Q: What chemical problem does this site on the HxlR family transcriptional regulator from Actinomycetes pose?

A: Its helices present aromatic and aliphatic side chains beside charged ones. A binder must cover the greasy surface without stranding polar groups away from water. The structures and binding changes discussed here are all computed, not measured.

Q: The target sequence is: MTQLGQYTCGLDAAFAVVDGKWKPLILWELQEGPKRFNALHRSLPGVSQKMLTQHLKELQRHGVVHRESYHEVPPRVEYSMTPVGRELLDALEPLGDWATKHIALICEGEAS

The starting 71-residue minibinder is: SSSSLLERAFKLMRKVAKKLREERGGDADEAIRELLEEESPETVEAMLAIAIFLFGGPSPEAKEAYLRLIQ

Predicted complex (target, then binder):
């Protein structure tokens, strides 16, 4: 297991992985488990098959997503989040905690 | 139509994440407040939506907010 929270370059690497319009949504869908391509595509309104394919290849290249082909007839292909990908996202959890805590303060919101 | 807003929001999010990691407690909050004061309200709100969506745990509401952002 790589300790991703111990290096400053790790934040830049994590943001390179999640940066973009569609990559956050793809990672969201894979949090619950493996998905076939068509299931991902159906859950992401507006993304083209070409763009989804490109993003999945990029996420595989970064080591965040794994593509598995099961030996069935016909073959079943699934995409899943890797342990490294999970660890990268977990390293950013303090940002999510901070944002959740501070959104009421920043919005100053709903005083009537 | 929101491409530059999304880019600015991710850029701001990187800065906030670095401050949270590098600073302790109240010092981080003050440094972040200074960063946010230099940004438009819509950039700050977009940054919060992304951070909550990706890192705040599963939420259909956060997904819908993110989908509206990237339209």
């Amino acid at each position: 297991m790589t300790q991703l929270g111990q290096y400053t370059c790790g934040l830049d690497a994590a943001f390179a992985v999640v940066d973009g319009k569609w990559k956050p949504l793809i990672l969201w869908e894979l949090q619950e488990g493996p998905k076939r391509f068509n299931a991902l595509h159906r859950s992401l309104p507006g993304v083209s098959q070409k763009m989804l394919t490109q993003h999945l290849k990029e996420l595989q290249r970064h080591g965040v997503v794994h593509r598995e082909s099961y030996h069935e007839v016909p073959p079943r292909v699934e995409y899943s989040m890797t342990p490294v990908g999970r660890e990268l996202l977990d390293a950013l959890e303090p940002l999510g905690d901070w944002a959740t805590k501070h959104i009421a303060l920043i919005c100053e919101g709903e005083a009537s | 139509s929101s491409s530059s807003l999304l880019e600015r929001a991710f850029k701001l999010m990187r800065k906030v994440a670095k401050k949270l990691r590098e600073e302790r407690g109240g010092d981080a909050d003050e440094a972040i407040r200074e960063l946010l004061e230099e940004e438009s309200p819509e950039t700050v709100e977009a940054m919060l939506a992304i951070a909550i969506f990706l890192f705040g745990g599963p939420s259909p509401e956060a997904k819908e907010a993110y989908l509206r952002l990237i339209q």

What happens with the binder replacements L20M, R21A and L36E?

A: Predicted binding is stronger. In helix 1, Met20 keeps leucine's contacts with target Leu95 and Trp98 and adds Leu4 and Pro94, while position 21 trades target Leu11 for Leu4. In helix 2, Glu36 leaves target Trp98 to hydrogen-bond with His102. The longer reach and polar pairing may both help, though neither is isolated. This mutant becomes the current lead.

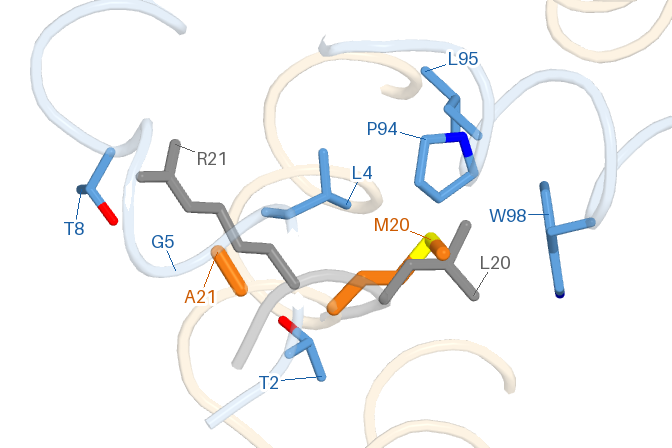
L20M and R21A near target Leu4, Pro94, Leu95 and Trp98, with old side chains gray, new ones orange and target residues blue. Here and below, any dashes link polar atoms that lie close in one sampled model; the discussion ignores those that don't recur across predictions.

Q: What about L48Y, A51V and F53T in helix 3?

A: Predicted binding is much weaker, with no reliable placement of the binder. In the current lead, Leu48 meets target Trp98, Ala99, His102 and Ile103, Ala51 meets Leu95, and Phe53 covers Pro24, Leu25 and Trp28. Crowding at the first two positions or losing the ring could be responsible.

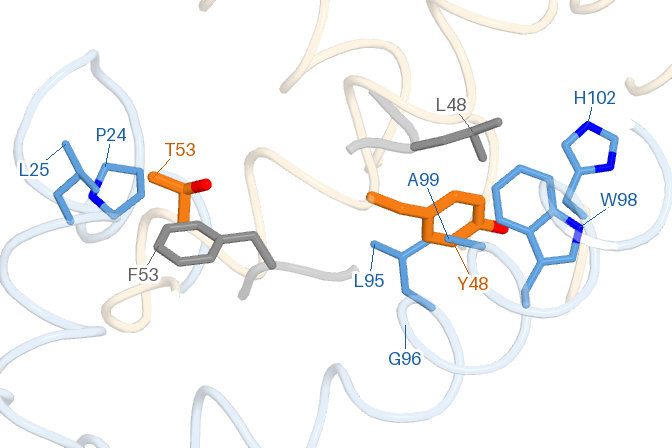
L48Y and F53T, laid onto the earlier pose, near target Pro24, Leu25, Trp98 and His102.

Q: And L6I with M13I in helix 1?

A: Predicted binding is essentially unchanged. Ile6 touches target Lys21 as leucine does. Ile13 keeps target Phe15, but both it and binder Met20 lose Leu95. These hydrophobic swaps seem tolerated, and the current lead stays.

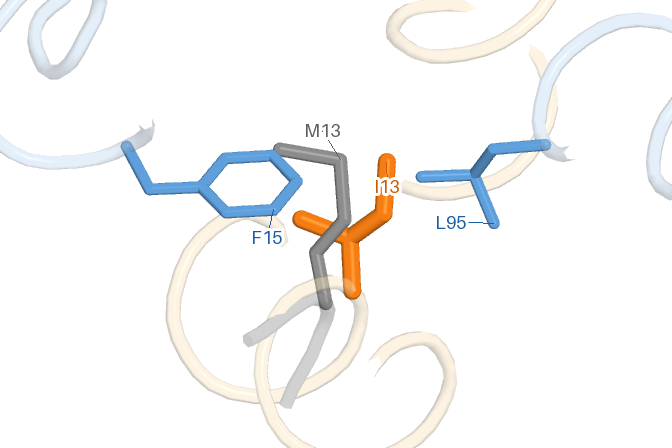
M13I beside target Phe15 and Leu95.

Q: How does a mutant with L6R, F10Y, R14F and I52T fare?

A: Predicted binding is far weaker, and the docking is uncertain. Arg6 would bring positive charge near target Lys21, and Tyr10 adds a hydroxyl to the ring beside Val18 and Asp19. Binder Arg14 borders target Phe15, and Ile52 covers Ala99, Thr100 and Ile103. Any of these replacements might be costly.

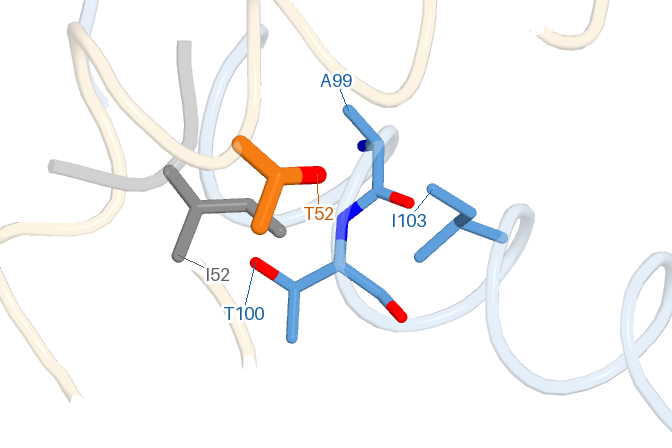
I52T beside target Ala99, Thr100 and Ile103.

Q: What do F10W and A21K do?

A: They make predicted binding stronger. Trp10 retains the contacts with target Val18 and Asp19 and reaches Phe15, plausibly because its ring is broader. Binder Lys21 touches target Leu11 instead of Leu4, and binder Leu54 gains Leu89. Both replacements carry forward.

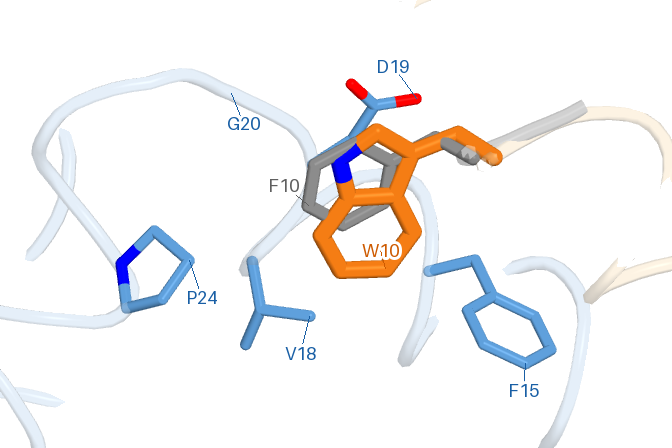
F10W near target Phe15, Val18 and Asp19.

Q: What about L6A and L48R?

A: Predicted binding is much weaker, without a dependable bound arrangement. Ala6 shortens the side chain facing target Lys21. Arg48 puts charge where leucine nestles between target Trp98 and Ile103, probably a poor place to shed water.

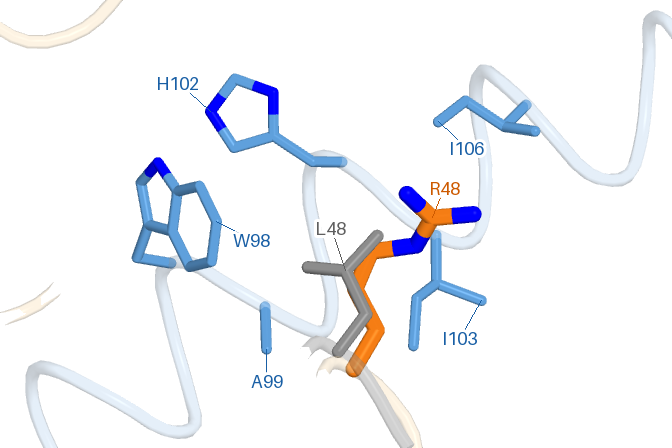
L48R near target Trp98, Ala99, His102 and Ile103.

Q: And D29E and E30R in helix 2, with E64A and A65R in helix 4?

A: Predicted binding is stronger, and this mutant becomes the current lead. None of the old residues touches the target consistently, and among the new ones only Arg65 grazes it, at Ile103. Binder Phe55 gains target Phe15, while binder Lys63 loses Leu25. These small shifts do not clearly explain the gain.

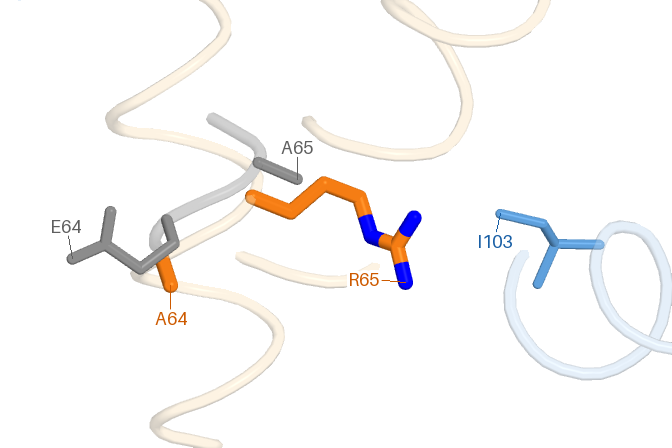
A65R and E64A, with target Ile103.

Q: What does Y66Q do alone?

A: It leaves predicted binding far weaker, with no trustworthy complex. From helix 4, Tyr66 hydrogen-bonds to the backbone of target Gly20 and Lys21 while resting against Pro24 and Leu25. Glutamine can hydrogen-bond too, so the ring's surface and rigid reach probably matter.

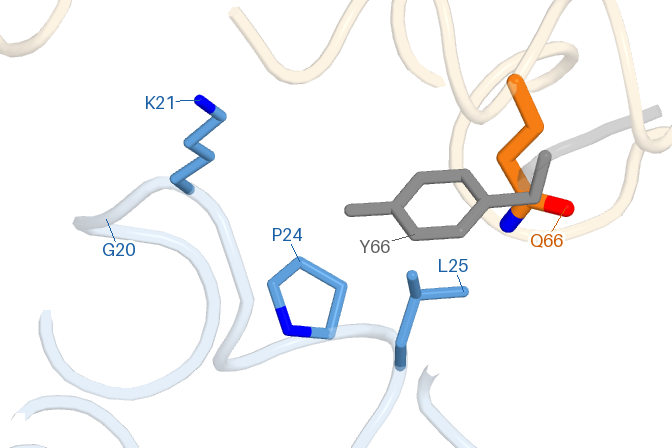
Y66Q near target Gly20, Lys21, Pro24 and Leu25.

Q: How about A17E, I32V and R65E?

A: Predicted binding is much weaker, and the binder's position is unresolved. Glu17 brings a bulky acid where alanine fits against target Leu11 and Phe15, a plausible mismatch. Val32 also shortens the side chain at target Trp98, and Glu65 reverses the charge near Ile103.

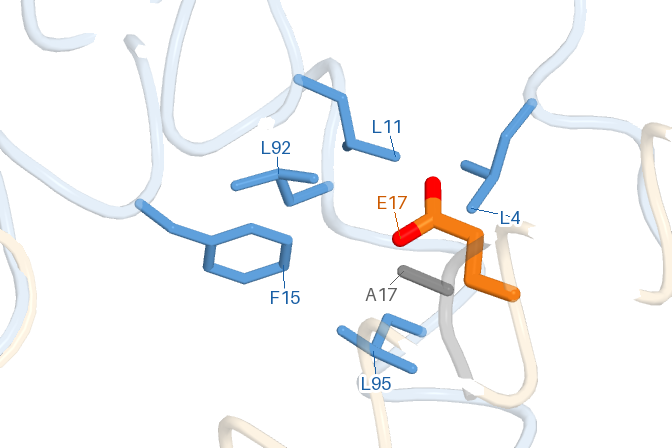
A17E, laid onto the earlier pose, near target Leu11, Phe15 and Leu95.

Q: What follows from M47F and L48Q?

A: Much weaker predicted binding. Phe47 touches target Trp98 as methionine does, but Gln48 keeps only Ile103, losing Trp98, Ala99 and His102. Binder Trp10 also loses a hydrogen bond that it makes to the target's Gly20 backbone in the current lead. A polar amide may suit this greasy patch poorly, though Phe47 could contribute.

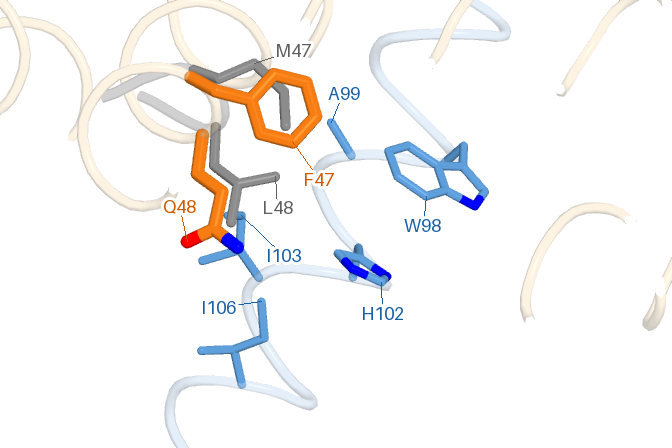
L48Q and M47F near target Trp98, His102 and Ile103.

Q: And I32L with R65M?

A: Predicted binding is far weaker. Leu32 keeps target Trp98 and adds His102, but binder Glu36 no longer lies snugly against that histidine. Met65 lacks arginine's light touch on target Ile103, and binder Trp10 loses its backbone hydrogen bond. Such modest changes only partly account for so large a drop.

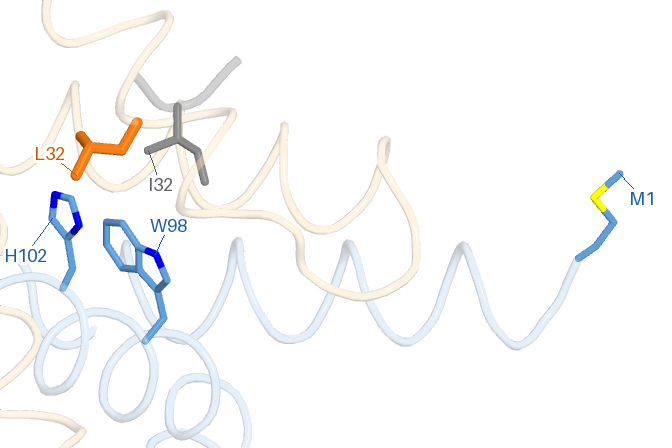
I32L near target Met1, Trp98 and His102.

Q: What happens with W10H, V16K, F55D and P58R?

A: Predicted binding is much weaker, with no credible docking. His10 shrinks the ring at target Phe15, Lys16 puts charge beside Trp98, and Arg58 replaces a loop proline skimming Trp28 and Gln31. Binder Phe55 sits among target Phe15, Leu89, Leu92 and Leu95, where aspartate would likely be costly to bury.

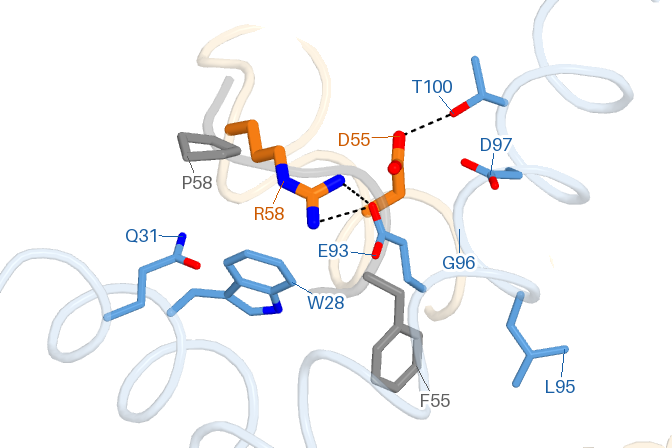
F55D and P58R near target Trp28, Gln31 and Leu95.

Q: What about A28I, I32M, I52Q and Y66S?

A: Here predicted binding is far weaker, and the complex is poorly defined. Ile28 adds bulk near target Met1, and Met32 reshapes the side chain facing Trp98. Gln52 brings polarity to target Ala99 and Ile103, while Ser66 removes the ring and its reach to the Gly20 backbone. That last loss might suffice, judging by Y66Q.

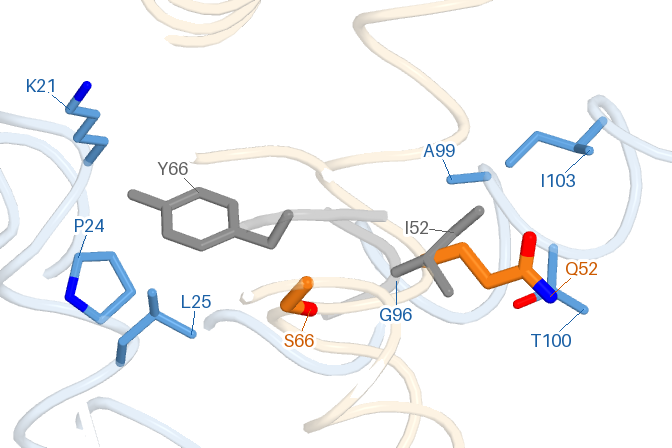
I52Q and Y66S near target Lys21, Pro24, Ala99 and Ile103.

Q: How does F53H fare?

A: Predicted binding is much weaker. His53 still touches target Pro24, Leu25 and Trp28, although binder Phe55 loses Phe15. The smaller, more polar ring probably covers this hydrophobic patch less well, even with the same neighbours.

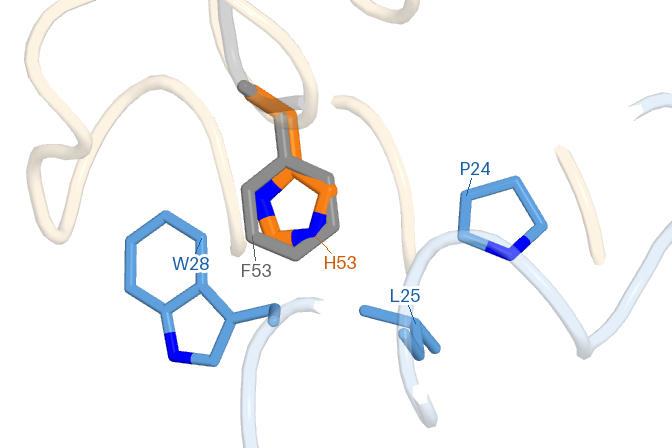
F53H beside target Pro24, Leu25 and Trp28.

Q: And W10F with M13A?

A: Predicted binding is far weaker, with no settled placement. Phe10 lacks the indole NH that could bond to the target's Gly20 backbone, and Ala13 withdraws bulk from Phe15 and Leu95. Earlier designs dock with Phe10, which casts suspicion on Ala13 or the combination.

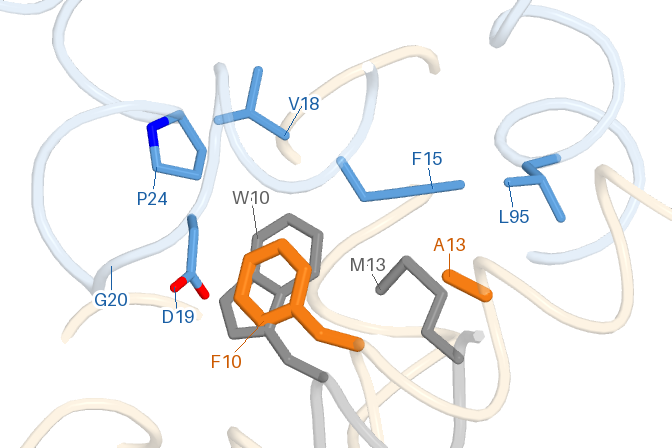
W10F and M13A near target Phe15, Gly20 and Leu95.

Q: What does E23L do in the loop after helix 1?

A: Predicted binding is stronger, making this mutant the current lead. Glu23 has no consistent target contact, whereas Leu23 hydrogen-bonds through its backbone to target Gln3. Leucine's side chain cannot make that bond, so it may act by repositioning the loop.

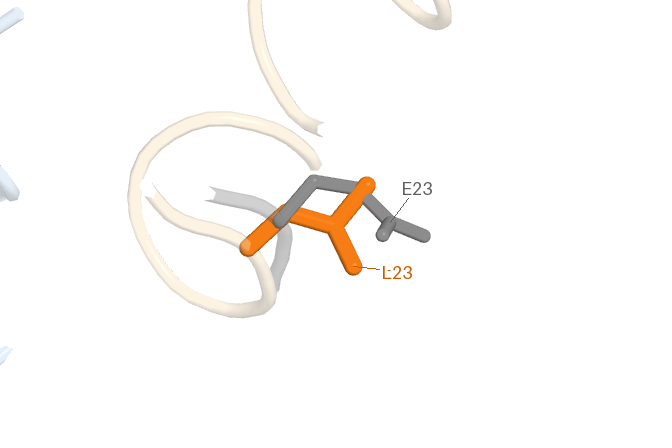
E23L, with no target residue close enough to be drawn.

Q: What about L48F?

A: Predicted binding is much weaker. Phe48 keeps all of leucine's partners, yet close contacts disappear between binder Glu36 and target His102, binder Leu54 and target Leu27, and binder Phe55 and target Phe15. The larger ring may wedge the surfaces apart, suggesting that shape matters here as well as hydrophobicity.

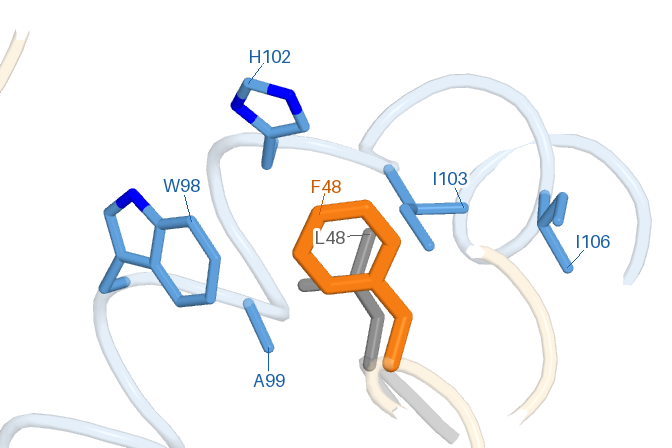
L48F near target Trp98, Ala99, His102 and Ile103.

Q: And M13Y with R14F?

A: Predicted binding is far weaker, and no convincing complex emerges. Tyr13 may crowd target Phe15 and Leu95, while Phe14 cannot form arginine's salt bridge with target Asp19. Their effects cannot be separated.

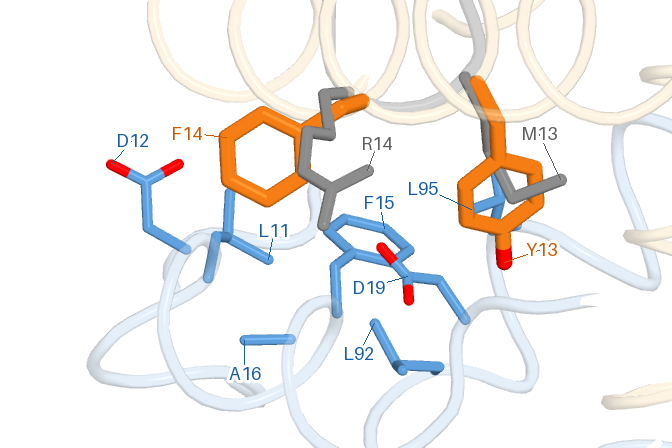
R14F and M13Y, laid onto the earlier pose, near target Phe15, Asp19 and Leu95.

Q: Which design is best overall?

A: The E23L mutant, whose predicted binding is far stronger than the start's, with a confidently modelled interface. It also carries F10W, L20M, R21K, D29E, E30R, L36E, E64A and A65R.

Its sequence is: SSSSLLERAWKLMRKVAKKMKELRGGDAERAIRELEEEESPETVEAMLAIAIFLFGGPSPEAKARYLRLIQ

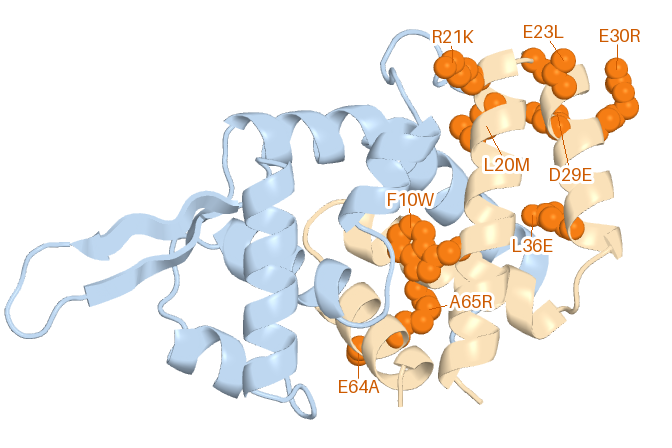
The final complex, with the target pale blue, the binder pale orange and side chains differing from the start as orange spheres.

Q: What does this target want from a binder?

A: The predictions favor fitted hydrophobic side chains. The clearest cases are binder Leu48 at target Trp98 and Ile103, Phe53 at Pro24, Leu25 and Trp28, and Tyr66 reaching the Gly20 and Lys21 backbone. Evidence from combined replacements supports binder Trp10, Met13, a small Ala17 and Phe55 around target Phe15, Met20 and Ile32 at Trp98, and Ile52 at Ile103.

Around these, the predictions favor binder Arg14 pairing with target Asp19, Glu36 with His102, and leucine in the loop at binder position 23. They disfavor extra bulk at binder position 48, losing the tyrosine at 66, and polar or charged groups within the greasy patches.